# Mutations in a nanobody designed against MntR

The target was the transcriptional regulator MntR from Pseudomonadota.

Target sequence: MTKNEEVLSSNLACFKKKTNNLQGFIQVRAAHRRELIDDYIELIADLIQERGEARQVDLALRLGVTQPTVAKMLKKLIASSLIKHKRYCGVSLTKQGRQLAYENHIRHKIVKTFLIDLGINKKIAQRDAEGIEHHVSNETLLAFIQFSKRFNK

Starting nanobody, numbered sequentially: EVQLVESGGGVVQPGGSLRLSCAASGFYLEFFALYWYRQAAGIERELIASIYNEGNINYVDSVKGRFTISRDNSENTMYLQMNSLRAEDTGLYYCAARLAVGSSPRGPSGKYWGQGTLVTVSS

Predicted starting complex, target first:
């Protein structure tokens, strides 16, 4: 079997699997976009708490991206009514943005608590919670909460 | 077996005070938006206070300044401190809880409810 035939055969099997998972793939891309939005909102909230302001240059530095990249995302967040421009000082969170930041904090804590209760190290649970929290339904989050409550009786 | 149980209701004179409690079992209240509702005889149940967190507490105008909603996550309990009680505050008081993440559906959809505690304000 040549390498091209093996790759082609693998691609056909992957294509079949991919066709069956098209909705899952779409959901993963949507979750990635939500995750990026959440990262910006959380960072803006953190910077405002730490320094009283959230500026584009600070966001770029903390996220490890260029200022034009940050500017593009900030336009999207303003259009979504999650943040607003402030004269001279950058951005601030709207009521909707602060509620999203709080909801993200709660989602993170639910998943992290569940992972710790499973016996996962706190540092690893923190990291894994970041990767999981945007990919689970509210039904799953409720199950995590109820498990943690029963476990810690 | 998720449950909310209200307590602290009773009879009190006008101008008096009561503290209602809502104890949760089967889940951690910390992860929920919490609500107090009241229902007077012949009237629809009305939302009177809500708490998402310390910075997101809301009251209807008729109870502002007199009632205080709070939570104690370590006791898994929500409270309603009711001061300067009036005859029109008489009614059945319910606590409710809704998961504080994701879609925030309108109304009480997806809420857990207690069975209520009676408050009577009369001389």
């Amino acid at each position: 079997m040549t390498k091209n035939e093996e790759v082609l055969s693998s691609n056909l099997a992957c294509f079949k699997k991919k066709t069956n998972n098209l909705q899952g793939f779409i959901q993963v891309r949507a979750a990635h976009r939500r995750e990026l939005i959440d990262d910006y909102i959380e960072l803006i909230a953190d910077l405002i708490q730490e320094r009283g302001e959230a500026r584009q240059v600070d966001l770029a530095l903390r996220l490890g991206v260029t200022q034009p990249t940050v500017a593009k995302m900030l336009k999207k967040l303003i259009a979504s009514s999650l943040i607003k421009h402030k004269r001279y000082c950058g951005v601030s969170l709207t009521k909707q943005g602060r509620q999203l930041a709080y909801e993200n904090h709660i989602r993170h804590k639910i998943v992290k608590t569940f992972l710790i209760d499973l016996g996962i190290n706190k540092k690893i649970a923190q990291r894994d919670a970041e990767g999981i929290e945007h990919h689970v339904s509210n039904e799953t989050l409720l199950a995590f909460i109820q498990f943690s409550k029963r476990f810690n009786k | 077996e998720v449950q909310l149980v209200e307590s602290g209701g009773g009879v009190v004179q006008p101008g008096g005070s009561l503290r209602l409690s809502c104890a949760a079992s089967g889940f951690y209240l910390e992860f929920f938006a919490l609500y107090w509702y009241r229902q007077a005889a012949g009237i629809e149940r009305e939302l009177i206070a809500s708490i998402y967190n310390e910075g997101n507490i809301n009251y209807v105008d008729s109870v502002k300044g007199r009632f205080t909603i709070s939570r104690d996550n370590s006791e898994n309990t929500m409270y309603l401190q009711m001061n300067s009680l009036r005859a029109e505050d008489t009614g059945l008081y319910y606590c409710a809880a809704r998961l504080a993440v994701g879609s925030s559906p309108r109304g009480p959809s997806g809420k857990y409810w207690g069975q209520g505690t009676l408050v009577t304000v009369s001389s």

All structures and binding outcomes described here were computed, and none was measured in an assay.

## Tyrosine 52 to lysine, glycine 55 to aspartate, serine 104 to threonine

In the nanobody's CDR2, Tyr52 lay against target Gln99 and formed a backbone hydrogen bond with target Tyr102. Neither Gly55 nor CDR3 Ser104 made lasting contact. Predicted binding improved, and this variant became the template for further mutation.

Lys52 and Thr104 only grazed MntR, and Asp55 stayed free. However, nanobody Asn53, Arg71 and Val101 gained hydrogen bonds to target Gln99, Tyr102 and Arg107, respectively, suggesting an indirect benefit.

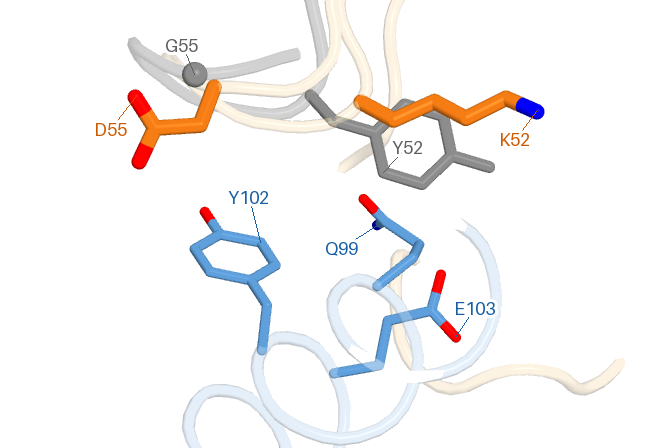
Tyrosine 52 to lysine and glycine 55 to aspartate, with old side chains gray, new ones orange, and target Gln99, Tyr102 and Glu103 blue. Dashes in these pictures mark polar contacts in a single prediction; only those that persist from model to model count as bonds in the text.

## Glutamate 30 to leucine, asparagine 56 to glutamate, arginine 106 to tyrosine

CDR1 Glu30 formed a salt bridge with target Lys109, CDR2 Asn56 contacted target Lys95 and Gln99, and CDR3 Arg106 had no stable partner. The variant came out behind in the prediction.

Glu56 paired with target Lys95, and Tyr106 reached a patch around target His135. These gains may not have offset losing the Lys109 salt bridge and a hydrogen bond to Gln99.

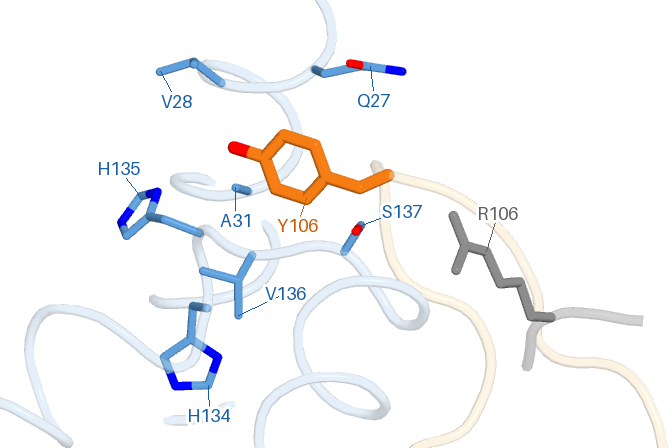
Arginine 106 to tyrosine near target Gln27, Ala31 and His135, with the template overlaid on the new pose.

## Serine 103 to valine, proline 105 to arginine

Neither CDR3 residue had engaged MntR consistently. The calculation favored the variant, which became the template.

Arg105 formed a salt bridge with target Asp38 and rested against target Arg34 and Leu100. Val103 made little contact, but neighboring Thr104 gained hydrogen bonds to target Glu103. The long, positive arginine plausibly anchored the loop beside these acidic residues.

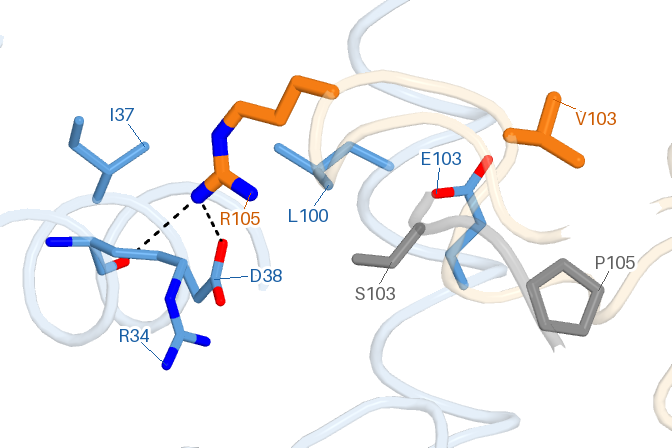
Proline 105 to arginine and serine 103 to valine near target Asp38 and Glu103, with the earlier binder overlaid.

## Phenylalanine 31 to arginine, lysine 52 to threonine, arginine 105 to glutamine

CDR1 Phe31 nestled among target Ile106, Lys109, Ile110 and Ile145. Lys52 had a backbone hydrogen bond with target Gln99, and Arg105 paired with target Asp38. The variant was predicted to bind far worse.

It could not be placed reliably. Putting charge into a hydrophobic patch while removing a salt bridge was a likely cause.

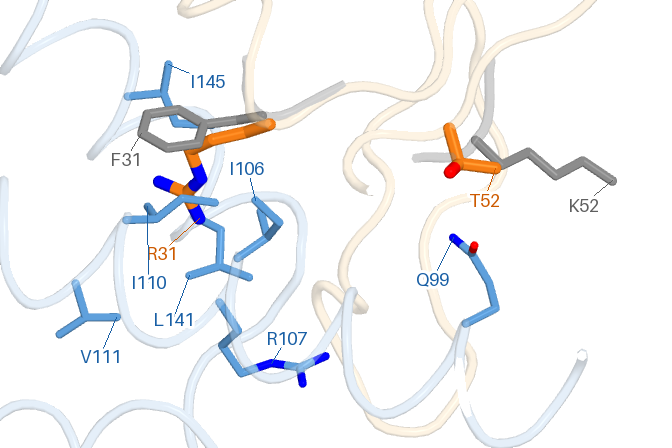
Phenylalanine 31 to arginine and lysine 52 to threonine, overlaid on the template pose near target Gln99, Ile106 and Ile110.

## Asparagine 53 to histidine, leucine 99 to asparagine, alanine 100 to tyrosine

CDR2 Asn53 hydrogen-bonded to target Gln99. In CDR3, Leu99 lay against target Asn138 and Leu142, while Ala100 brushed target Glu103 and Ile106. Predicted binding fell sharply.

No dependable binding mode emerged. Lost leucine packing, crowding by tyrosine or a disrupted hydrogen bond could each have contributed.

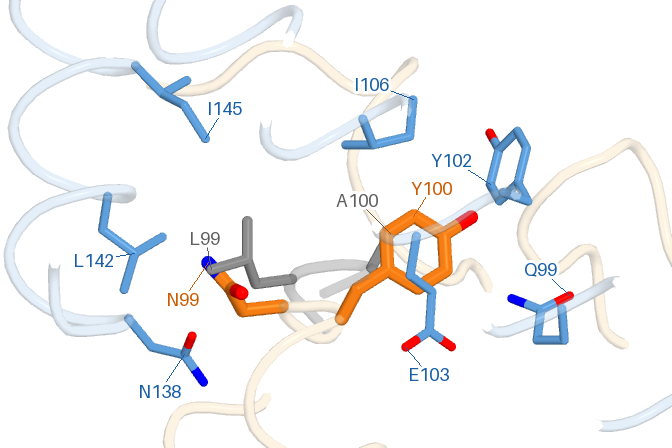
Leucine 99 to asparagine and alanine 100 to tyrosine, overlaid on the template pose near target Ile106, Asn138 and Leu142.

## Tyrosine 28 to leucine, asparagine 53 to isoleucine, threonine 104 to histidine

CDR1 Tyr28 leaned on target Ser148 and Lys149, while Asn53 and Thr104 hydrogen-bonded to target Gln99 and Glu103, respectively. The calculation strongly disfavored this variant.

Its position on MntR was uncertain. Isoleucine's side chain cannot form hydrogen bonds, so lost polar contacts were one possible explanation.

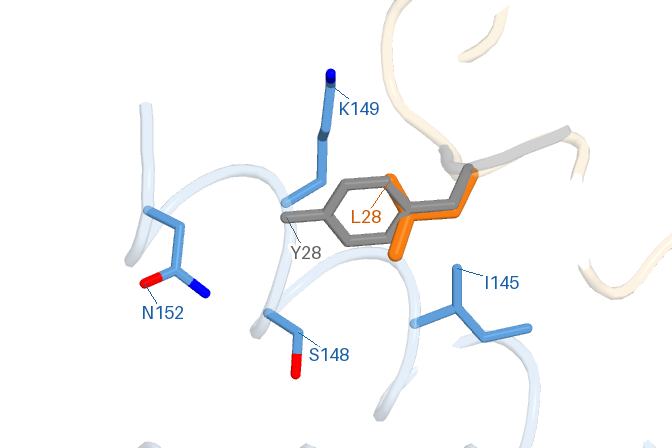
Tyrosine 28 to leucine, overlaid on the template pose near target Ser148 and Lys149.

## Phenylalanine 31 to aspartate, serine 109 to alanine, tyrosine 112 to leucine

Phe31 occupied the target's isoleucine patch, whereas CDR3 Ser109 and Tyr112 merely skimmed target Asn138 and Leu142. The variant came out far behind in the prediction.

The model found no convincing complex. As with arginine, a charged residue at nanobody position 31 probably suited the nonpolar surface poorly.

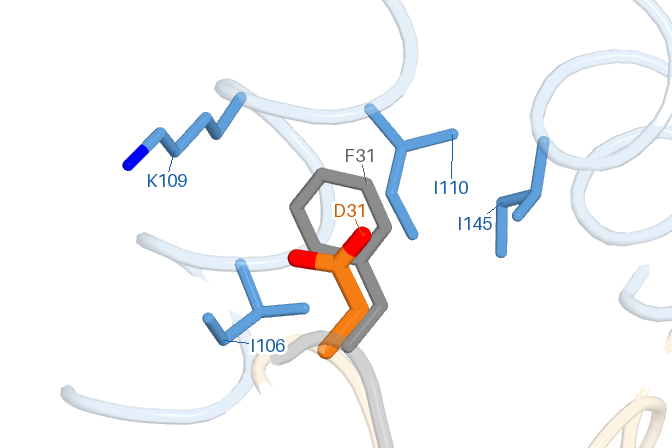
Phenylalanine 31 to aspartate, overlaid on the template pose near target Ile106, Ile110 and Ile145.

## Phenylalanine 27 to tyrosine, valine 101 to tryptophan

CDR1 Phe27 lightly touched target Ile145 and Lys149, and CDR3 Val101 sat against target Ile106, Arg107 and Leu141. Predicted binding was greatly reduced.

Both replacements made more contact, with Trp101 hydrogen-bonding to target Asn138, although Arg105 lost its packing against target Arg34 and Leu100. The contacts did not readily explain so large a decline.

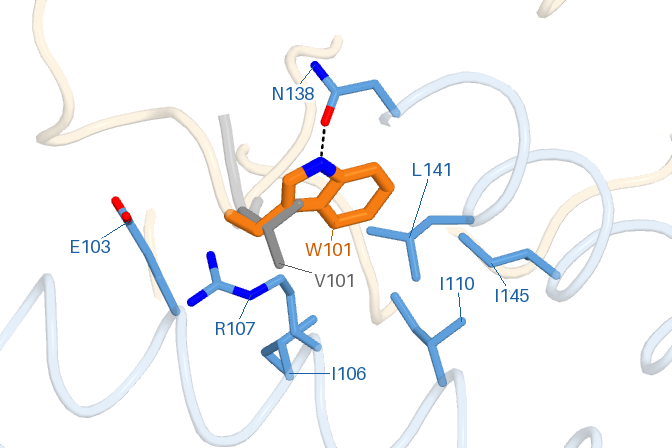
Valine 101 to tryptophan among target Arg107, Ile110, Asn138 and Leu141.

## Asparagine 58 to tryptophan, threonine 104 to glutamate

CDR2 Asn58 grazed target Lys95, and Thr104 hydrogen-bonded to target Glu103. This variant was predicted to bind much worse.

Neither replacement held a contact, and nanobody Arg105 again lost packing. Repulsion between the new glutamate and target Glu103 may have displaced the loop.

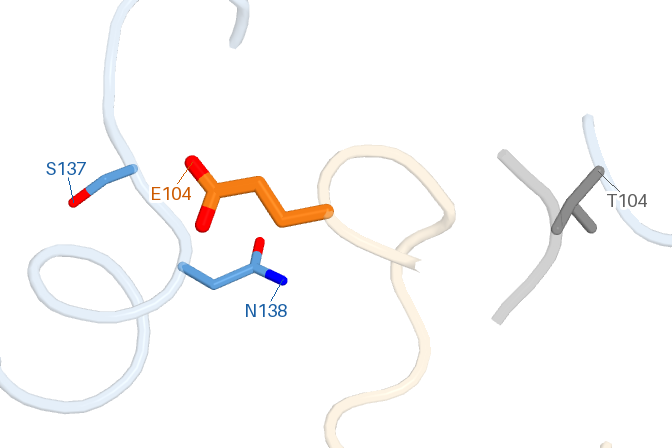
Threonine 104 to glutamate near target Ser137 and Asn138, with the template overlaid on the new pose.

## Leucine 99 to threonine, arginine 106 to tryptophan

Leu99 contacted target Asn138 and Leu142, while Arg106 sat near the like charge of target Arg34. The variant was heavily disfavored by the calculation.

No trustworthy placement resulted. Any relief of repulsion may have been outweighed by again replacing leucine with a smaller, polar residue.

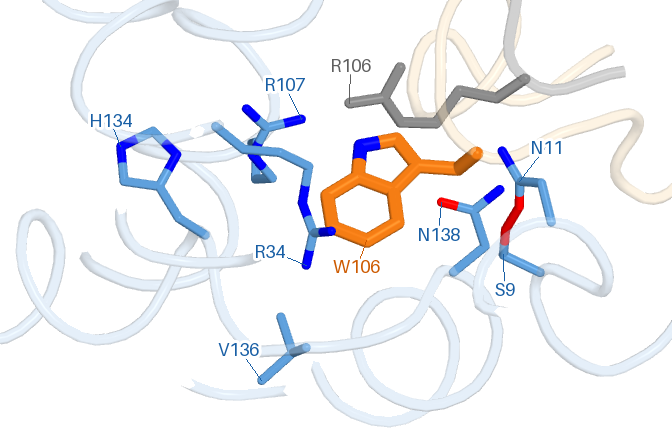
Arginine 106 to tryptophan with target Arg34, His134 and Val136.

## Threonine 104 to proline, arginine 106 to tyrosine

In the template, Thr104 bonded to target Glu103 and Arg106 lay near target Arg34. Predicted binding was reduced.

Tyr106 again reached the patch around target His135, but Pro104 only brushed target Asn138. Proline lacks both a hydroxyl and a backbone amide hydrogen, so losing threonine's hydrogen bonds probably mattered.

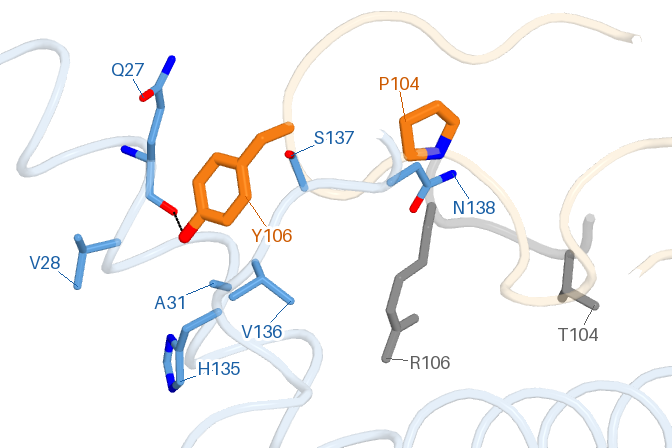
Arginine 106 to tyrosine and threonine 104 to proline near target His135 and Asn138, with the template overlaid.

## Glycine 26 to threonine, arginine 98 to glutamine, glycine 102 to aspartate

CDR1 Gly26 skimmed target Gln146 and Lys149. In CDR3, Arg98 had no lasting contact and Gly102 grazed target Asn138. The variant came out ahead in the prediction and became the template.

Asp102 hydrogen-bonded to target Asn138, while Thr26 and Gln98 added no contacts. Pairing a carboxylate with an amide was the most evident explanation, although no variant isolated it.

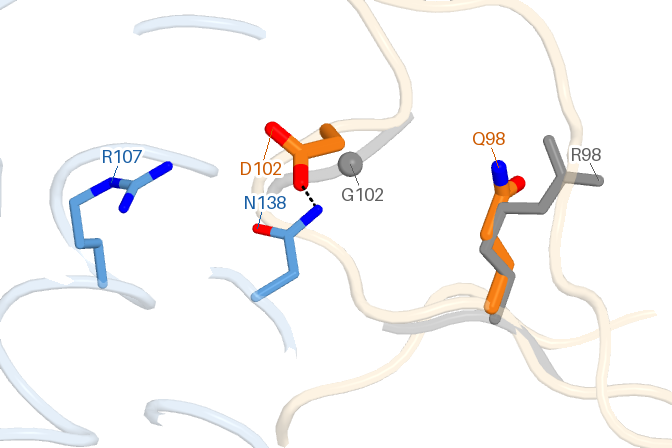
Glycine 102 to aspartate and arginine 98 to glutamine with target Arg107 and Asn138.

## Threonine 26 to tyrosine, lysine 52 to arginine, arginine 105 to lysine

Thr26 and Lys52 touched MntR only lightly. Arg105 paired with target Asp38 and hydrogen-bonded to target Asn104, despite lying near target Arg107. The calculation disfavored the variant.

Arg52 gained a backbone hydrogen bond with target Gln99, but Lys105 held no contact. Arginine's reach and guanidinium group therefore appeared to matter beyond charge alone.

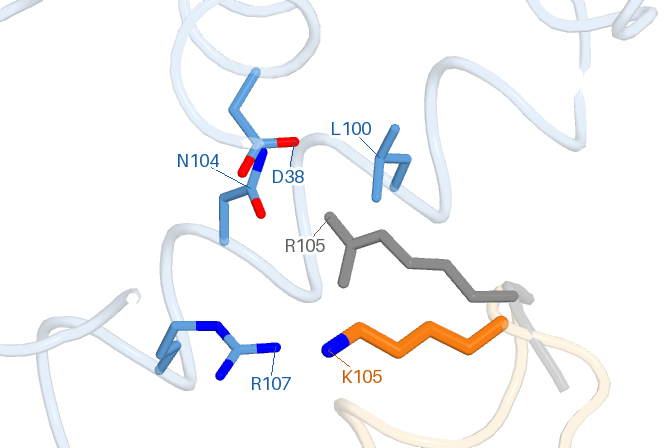
Arginine 105 to lysine near target Asp38, Asn104 and Arg107.

## Glutamate 30 to arginine, phenylalanine 31 to tyrosine, valine 101 to tryptophan

Glu30 paired with target Lys109, Phe31 covered the isoleucine patch, and Val101 rested on target Arg107. Predicted binding dropped steeply.

Arg30 faced a like charge, and Tyr31 kept only target Ile110 and Ile145. Trp101 again made broad contact, but nanobody Tyr28 and Phe32 lost packing. Repulsion and added bulk may together have unseated CDR1.

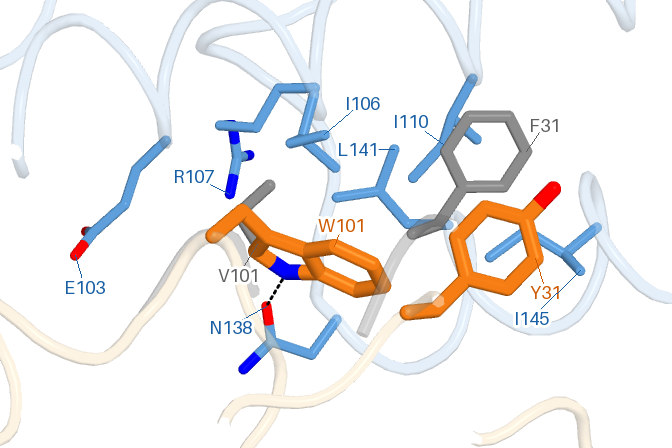
Valine 101 to tryptophan and phenylalanine 31 to tyrosine near target Ile106, Ile110 and Ile145.

## Threonine 26 to asparagine, alanine 100 to histidine, aspartate 102 to histidine

Thr26 and Ala100 made only glancing contacts, while Asp102 bonded to target Asn138. The variant fell far behind in the prediction.

Asn26 changed little. Both histidines engaged the target helix around Glu103, but nanobody Thr104 lost its hydrogen bonds there and Val101 left target Arg107. The rings seemingly displaced more useful interactions.

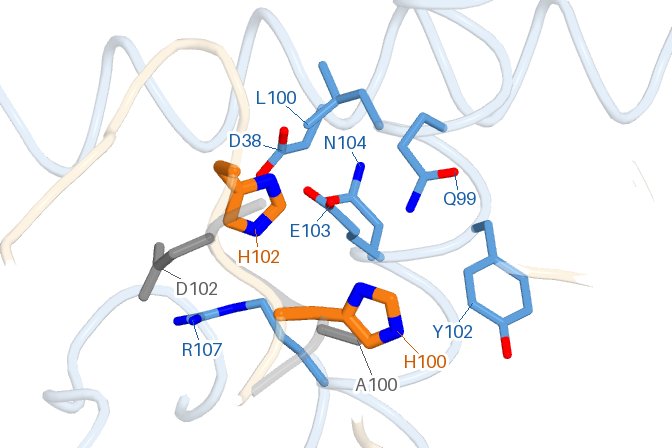
Aspartate 102 to histidine and alanine 100 to histidine near target Glu103, Asn104 and Arg107.

## The resulting design

The best design combined tyrosine 52 to lysine, glycine 55 to aspartate and serine 104 to threonine; serine 103 to valine and proline 105 to arginine; and glycine 26 to threonine, arginine 98 to glutamine and glycine 102 to aspartate. It was predicted to bind far better than the starting nanobody, with a confidently modelled interface.

Final sequence: EVQLVESGGGVVQPGGSLRLSCAASTFYLEFFALYWYRQAAGIERELIASIKNEDNINYVDSVKGRFTISRDNSENTMYLQMNSLRAEDTGLYYCAAQLAVDVTRRGPSGKYWGQGTLVTVSS

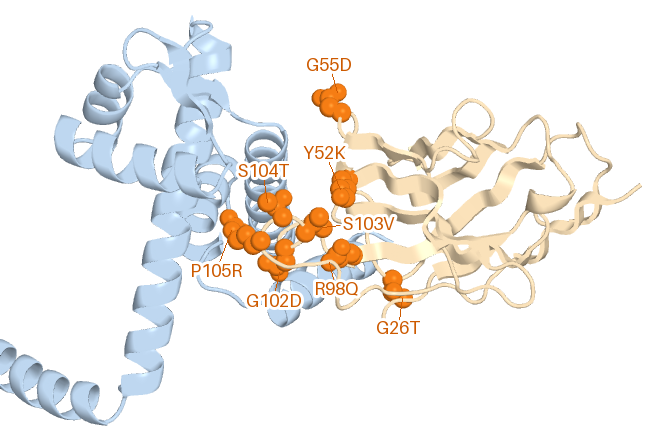
The final complex, with MntR pale blue, the nanobody pale orange and mutated side chains as orange spheres.

## What the predictions favored

Because mutations came in groups, individual preferences remained inferences. In CDR1, the predictions favored phenylalanine at position 31 against target Ile106, Ile110 and Ile145, flanked by aromatic Tyr28 and Phe32, with acidic Glu30 facing target Lys109. Polar Asn53, Asn56 and framework Arg71 supplied the nanobody's hydrogen bonds to target Gln99 and Tyr102.

In CDR3, they favored modest nonpolar side chains at positions 99 to 101, aspartate at 102 for target Asn138, threonine at 104 for target Glu103, and arginine at 105 for target Asp38. They disfavored variants with charge at position 31, a positive residue at 30, an acid at 104 or bulky rings at 100 to 102, even when those rings added contacts.